User: How can a binder cover a surface where greasy side chains lie right beside charged ones? This site on the phosphatase NudJ, from Gammaproteobacteria, mixes leucines and valines with glutamates.

The target sequence: MNQEASSPYTPHCTVATVVERQQRYLLVLEERNGRLLYNQPAGHLEAGESLIEAAARETLEETAWNVQIRAYLGVSLYRAPANGVTYVRHSFSGRAMGFEPERALDSGIVEAVWLDITEIEALRDHLASPLVYQDILRYRQDKLYPLEMADTYIAP

The starting minibinder, 64 residues long: SMIKAYAKFLRARLRSFFLKLGKGRKKVKAQGYGTKEQEAAIALYEKQIVEIHAEYKKWKALLK

Computed backbone of the complex, before any changes:
């Protein structure tokens, strides 16, 4: 990357996961830049992983829940007002498979909680982005796509 | 440990005040105005969130 003045525009590639259990949704209370915000389990794609692997990894790291990623909810381009960063954000749904109660959560995560839709609506002004609520709505509206739409191709 | 238990207690208090704040703000928005009592309650919840978060970080830092 020695040609930064002429480099292609490089937005941040992120993943996010809606995990629903008994009409409750898995959220995290996180501290970011001195602010407390509720978010869905989410984070950057890392080198060497698929989008699906990243979604499961971030959920485990931030919530201590093992999840099976079940469906693709779509991709959104989001320009965060706080830092001006553009995110290419891939959203998934996942099924909770098991909880690791002794697992230390990622730095900056205050807690992971299960909240129902009325609680999430009450917290709407404290969500990390409008996409948190939008992804939950897409899930509730059954706007789910096959995981093959978020496929990983590794060239020989 | 007592530090872990207190930090857990502070997290539960944070969540409780966030929910109270959200519900209070939603009610004021639906009314189109806030009474003195409603505005005072909202201000109290905001203050408690700030104070509890600062306390949580202090106690969390003791967990090495």
């Amino acid at each position: 990357m020695n040609q930064e003045a002429s480099s292609p525009y490089t937005p941040h590639c992120t993943v996010a996961t809606v995990v629903e259990r008994q009409q409750r949704y898995l959220l995290v209370l996180e501290e970011r830049n001195g602010r407390l915000l509720y978010n869905q389990p989410a984070g950057h794609l890392e080198a060497g992983e698929s989008l699906i692997e990243a979604a499961a990894r971030e959920t485990l790291e931030e919530t201590a829940w093992n999840v099976q990623i079940r469906a693709y909810l779509g991709v959104s381009l989001y320009r965060a007002p706080a830092n001006g960063v553009t995110y290419v954000r891939h959203s998934f749904s996942g099924r909770a498979m098991g909880f690791e109660p002794e697992r230390a959560l990622d730095s900056g995560i205050v807690e992971a909680v299960w909240l129902d839709i009325t609680e999430i609506e009450a917290l709407r002004d404290h969500l990390a982005s409008p996409l948190v609520y939008q992804d939950i709505l897409r899930y509730r509206q059954d706007k789910l796509y096959p995981l093959e739409m978020a496929d990983t191709y590794i060239a020989p | 440990s007592m530090i872990k238990a207190y930090a857990k207690f502070l997290r539960a208090r944070l969540r409780s005040f966030f929910l109270k704040l959200g519900k209070g703000r939603k009610k004021v928005k639906a009314q189109g105005y806030g009474t003195k009592e409603q505005e005072a309650a909202i201000a109290l919840y905001e203050k408690q969130i700030v104070e509890i978060h600062a306390e949580y970080k202090k106690w969390k830092a003791l967990l090495k």

Model: It has to bury nonpolar surface while leaving charged groups either water or a partner. Here two binder helices lie against the target's strands and a neighbouring helix. All the structures and outcomes are predictions, with no affinity measurements behind them.

User: With the start as the reference, what does the binder change F18I do?

Model: It is predicted to be neutral, so the reference stays. F18, on the binder's first helix, rests against target L29, L36, Y38 and H126. Isoleucine keeps all but H126, which suggests that a hydrophobic side chain can serve here without a ring.

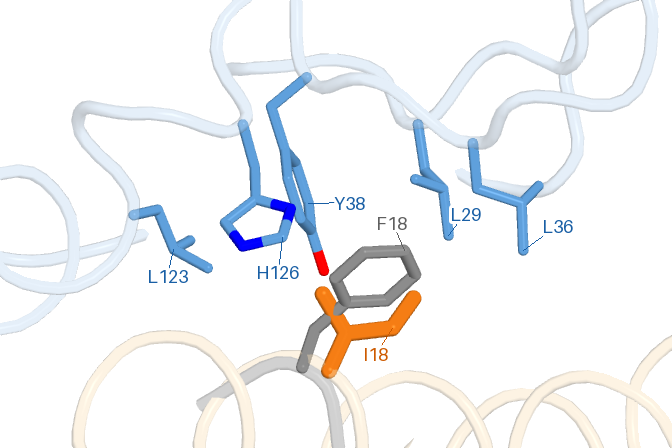
F18I beside target L29, L36, Y38 and H126, with the old side chain gray, the new one orange and target residues blue. Throughout, dashed lines are the polar contacts of just the one model drawn; the text goes by what most predictions agree on, which may be fewer bonds.

User: And F18Y?

Model: The predicted effect is negative. Tyrosine adds only a hydroxyl, yet the mutant cannot be placed reliably on the target. That polar group may be hard to accommodate near target L29 and L36.

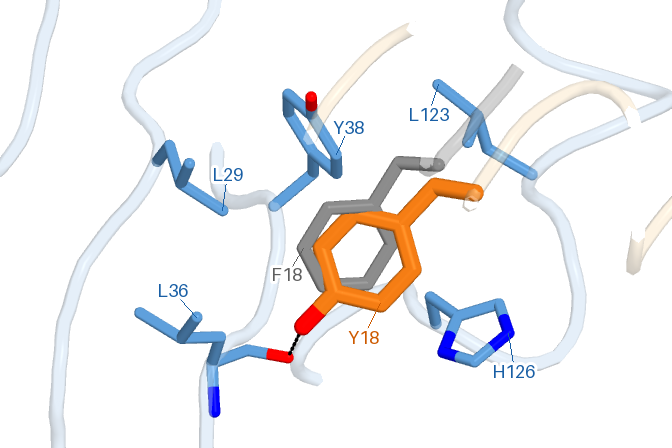
F18Y with target L29, L36, Y38 and H126.

User: What about G22S?

Model: It is predicted to diminish binding sharply. G22, a turn further along the first helix, just grazes target A122, and serine yields no dependable complex. Perhaps the backbone runs too close to the target to admit a side chain.

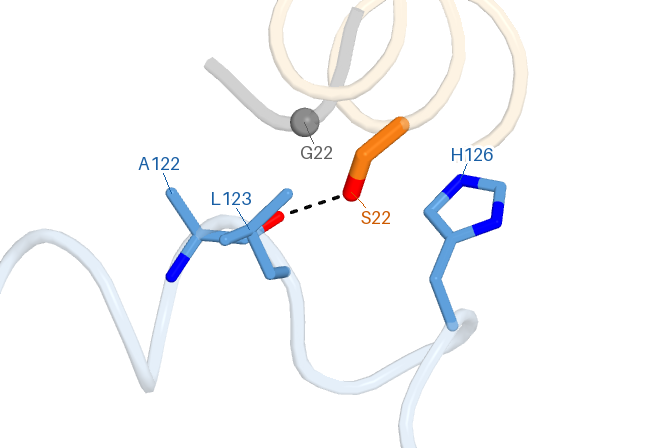
G22S near target A122, L123 and H126.

User: What happens with K23F?

Model: It is predicted to boost binding greatly, and this mutant becomes the reference. Lysine on the first helix hardly reaches target A122, whereas phenylalanine lies against T118, E119 and A122 on the target's helix. The ring probably buries their nonpolar portions, which the flexible lysine leaves uncovered.

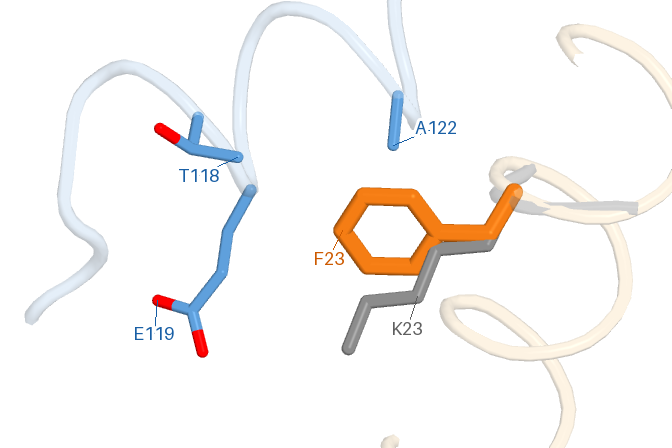
K23F with target T118, E119 and A122.

User: On that background, how does F18N fare?

Model: The predicted effect is strongly negative. Asparagine touches and hydrogen-bonds to target Y38 but gives up L29, L36 and H126, and binder K57 loses its salt bridge to target E31. A hydrogen bond seems a poor exchange for that much packing.

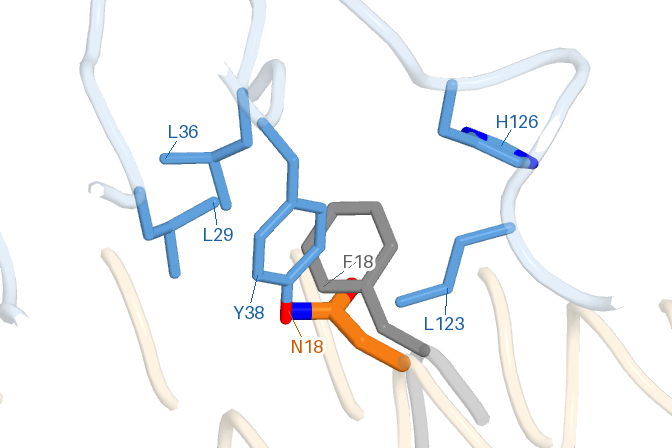
F18N among target L29, L36, Y38 and H126.

User: And L19H?

Model: This is predicted to be highly deleterious. L19, on the first helix, nestles against target E119 and L123, while histidine only brushes E119. Binder R25 and K29 gain salt bridges to target D125 and E121, but binder R11, L14 and R15 each lose some of their former packing. The new ion pairs apparently cannot replace leucine's nonpolar fit.

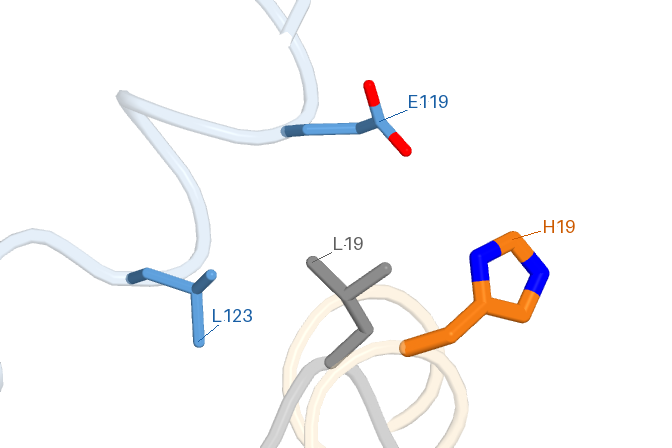
L19H beside target E119 and L123.

User: What does Y56I do on the second helix?

Model: It is predicted to diminish binding. Tyrosine leans on target V110, which isoleucine scarcely contacts, presumably because it is too short to span the gap.

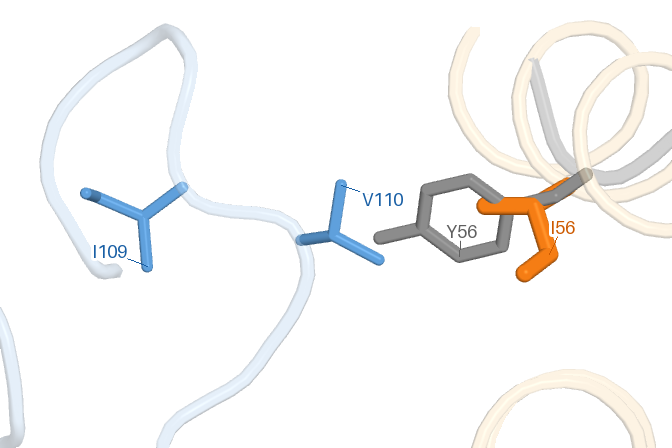
Y56I with target I109 and V110.

User: How about F18T?

Model: The predicted effect is negative and large. No trustworthy bound arrangement emerges, so the new contacts are unknown. Threonine is probably too small and polar to cover target L29, L36 and Y38 as phenylalanine does.

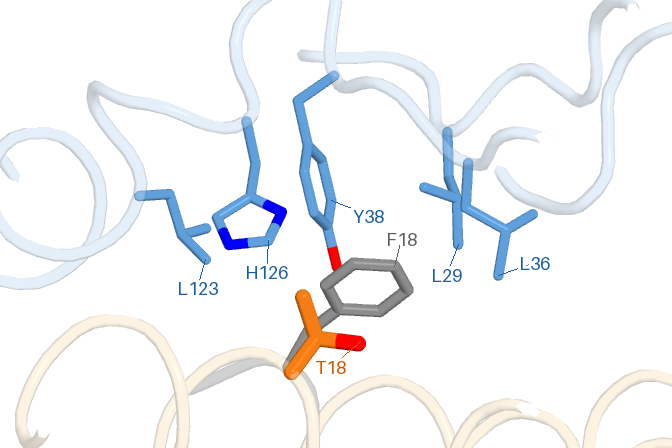
F18T near target L29, L36, Y38 and H126.

User: And F18H?

Model: It is predicted to be deleterious. Histidine retains target L29, L36 and Y38 and loses H126. Isoleucine does the same without a penalty, so the ring's polarity is a likelier cause than the missing contact.

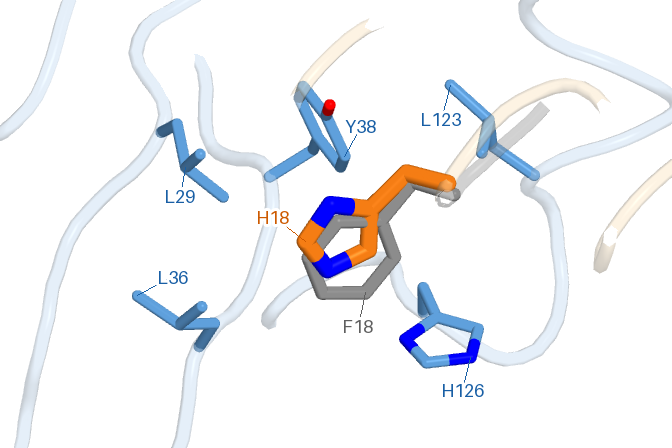
F18H with target L29, L36, Y38 and H126.

User: What about F18M?

Model: The predicted effect is neutral, and the reference keeps F18. Methionine holds target L36, Y38 and H126 but lets go of L29, while binder R15 gains packing against target E111. Like isoleucine, it appears to supply enough nonpolar bulk.

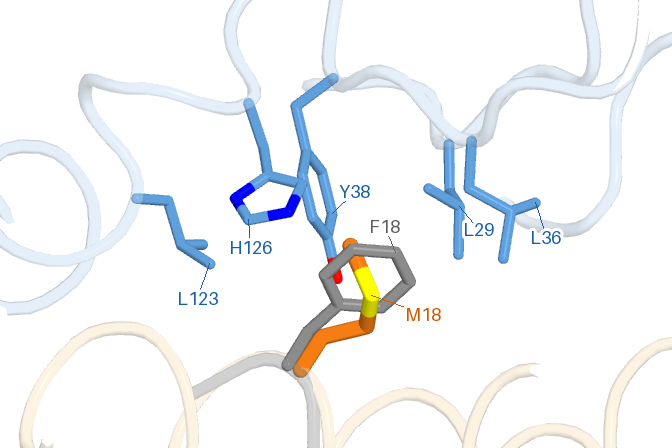
F18M among target L29, L36, Y38 and H126.

User: What does R11K+F18V do?

Model: Together they are predicted to diminish binding severely. In the reference, R11 on the first helix lies along target V110 and E111, and F18 covers the patch around target L36. The mutant has no well-defined placement. Valine may be too small, but neither change is tested alone, so the blame cannot be assigned.

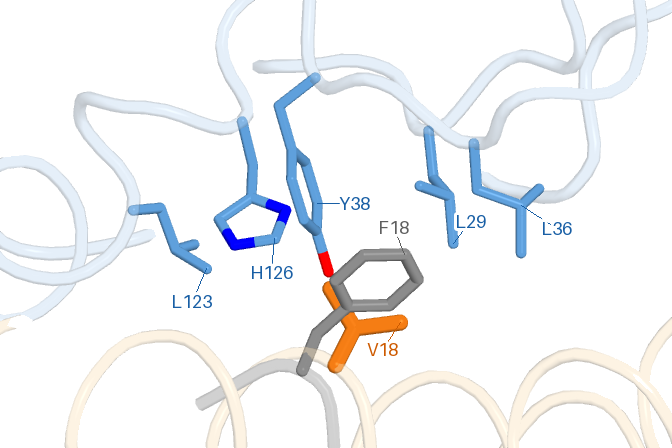
The F18V change with target L29, L36, Y38 and H126.

User: And K26M+I52T?

Model: The predicted effect is positive, and both changes enter the reference. On the first helix, methionine trades lysine's salt bridge with target E121 for packing against E121 and A122, while binder R25 loses its hydrogen bond to target H126. Position 52, on the second helix, has no lasting target contact before or after. Methionine's packing is a plausible explanation, though the gain belongs to the pair.

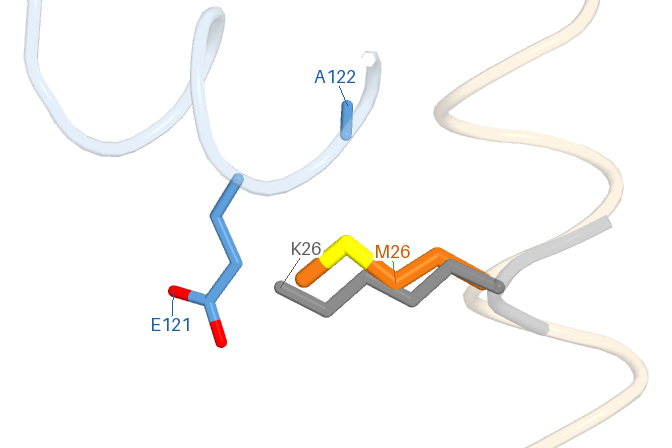
The K26M change beside target E121 and A122.

User: How does L19R compare with that reference?

Model: It is predicted to be strongly deleterious. Arginine forms a salt bridge with target E119 but abandons leucine's packing on E119 and L123. Binder F23 also loses target E119, binder L14 loses target L29, and binder H53 no longer hydrogen-bonds to target E31. As with histidine, a polar side chain seems ill suited here, even with an opposite charge nearby.

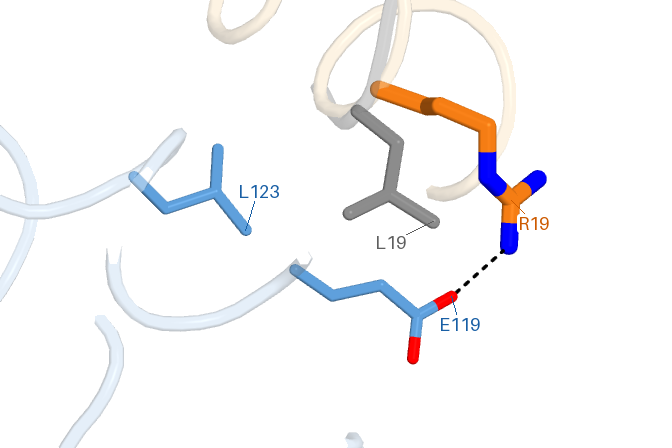
L19R with target E119 and L123.

User: What about F18D+G22L?

Model: The predicted effect is strongly negative, and no credible complex forms in the model. Aspartate would bring a charge to the target leucines that F18 covers, and leucine would add bulk where G22 skims target A122. Either or both could be responsible.

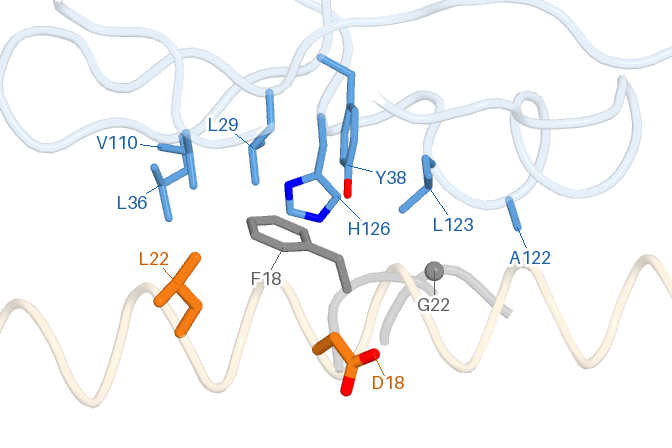
F18D+G22L with target L29, L36, Y38, A122, L123 and H126.

User: And R11A?

Model: This change is predicted to boost binding and joins the reference. Alanine still contacts target V110 and E111, although arginine's salt bridge to E111 goes, as does a contact that binder F18 makes with target L123 in the preceding reference. The contacts do not explain the gain. Alanine's preference for helices may contribute.

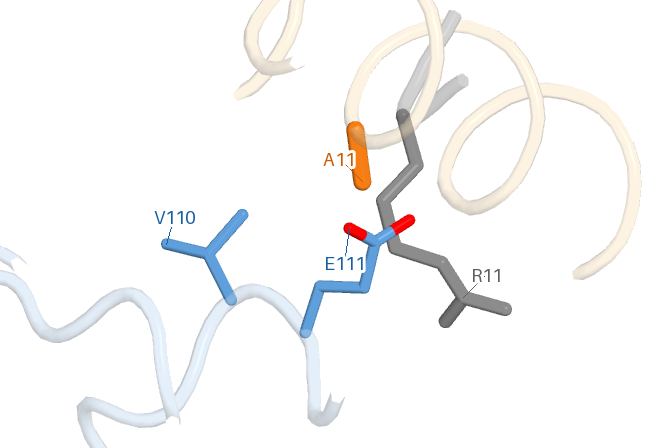
R11A beside target V110 and E111.

User: What does F18W do?

Model: It is predicted to diminish binding. Tryptophan keeps phenylalanine's partners and adds target L123, and binder R15 and Y56 gain contacts too. However, binder L14 leaves target L29 and L36, and binder A11 leaves target E111. The larger ring may disturb its neighbours' fit.

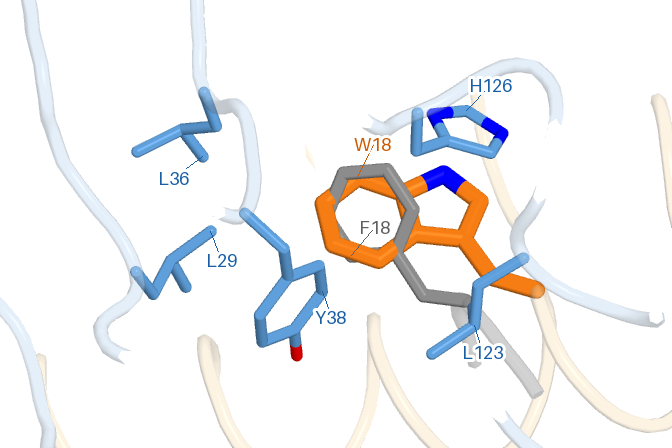
F18W among target L29, L36, Y38, L123 and H126.

User: How about R15Y?

Model: A large negative effect is predicted. R15, on the first helix, runs along target E111 and V113 and pairs with E111's charge. With tyrosine the binder's placement is uncertain. A rigid, neutral ring probably cannot reproduce that combination of reach and charge.

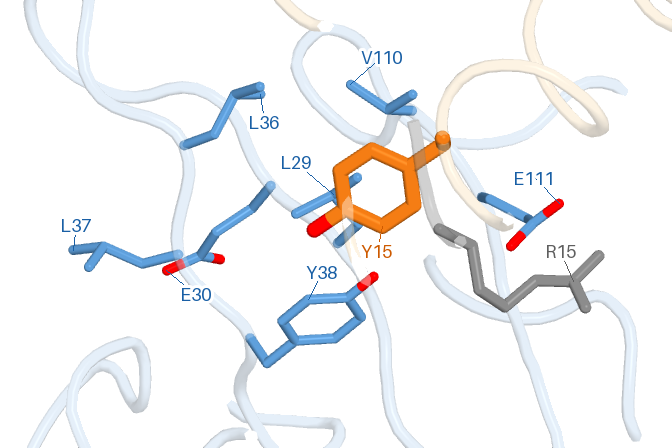
R15Y laid onto the reference's pose, with target L29, L36, Y38, V110 and E111.

User: And L14F?

Model: The mutant is predicted to be deleterious. L14, on the first helix, touches target L29 and L36, and phenylalanine adds V110. Yet binder F18 loses target L29, and contacts with target E31 shift from binder K57 to Y56 and K60. Two rings a turn apart may compete for the same space.

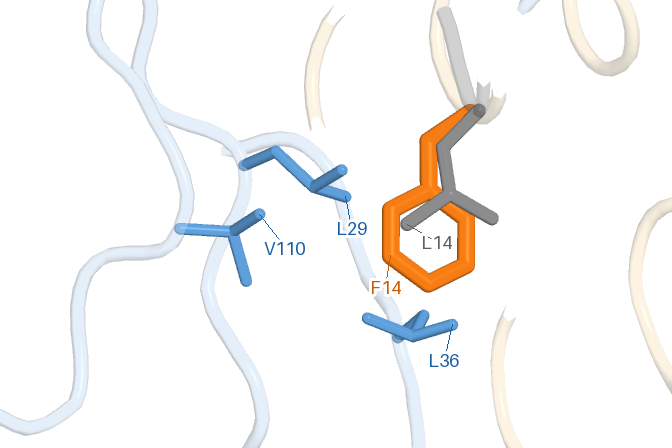
L14F with target L29, L36 and V110.

User: What happens with F17N+K64Q?

Model: The pair is predicted to be neutral and is not carried forward. Neither position 17 on the first helix nor position 64 at the binder's tail engages the target consistently, before or after, which probably explains the indifference.

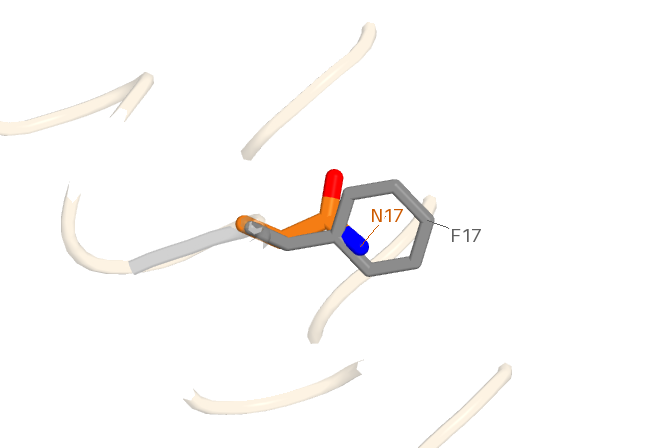
The F17N change, with no target residue close enough to be drawn.

User: Which design comes out best overall?

Model: The one carrying R11A+K23F+K26M+I52T. It is predicted to bind far better than the start, and its interface is modelled with confidence.

Its sequence: SMIKAYAKFLAARLRSFFLKLGFGRMKVKAQGYGTKEQEAAIALYEKQIVETHAEYKKWKALLK

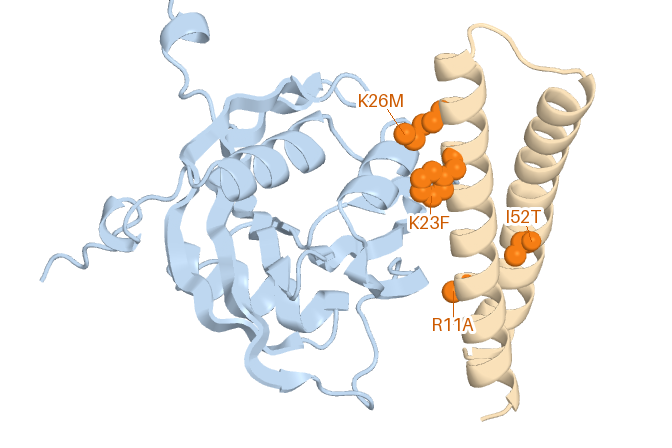
The whole final complex, with the target pale blue, the binder pale orange and the side chains that differ from the start as orange spheres.

User: So what does this target want from a binder?

Model: The predictions favor a well-fitted hydrophobic centre. Binder L14 and F18 cover target L29 and L36, with F18 also reaching Y38 and H126, while binder L19 meets target E119 and L123. Position 18 accepts isoleucine or methionine about as well as phenylalanine. Along the target's helix, the predictions favor binder F23, glycine at 22, and M26, seen only together with T52.

Around that centre, they favor binder R15 paired with target E111, a long aromatic at 56 reaching target V110, and alanine over arginine at 11. Binder H53 and K57 contact target E31, though no mutant tests them.

The changes to avoid are polar groups at 18 or 19, a larger ring at 18, phenylalanine at 14, tyrosine at 15 and even a small side chain like serine at 22. In these models, a new salt bridge or hydrogen bond does not make up for lost packing at the hydrophobic centre.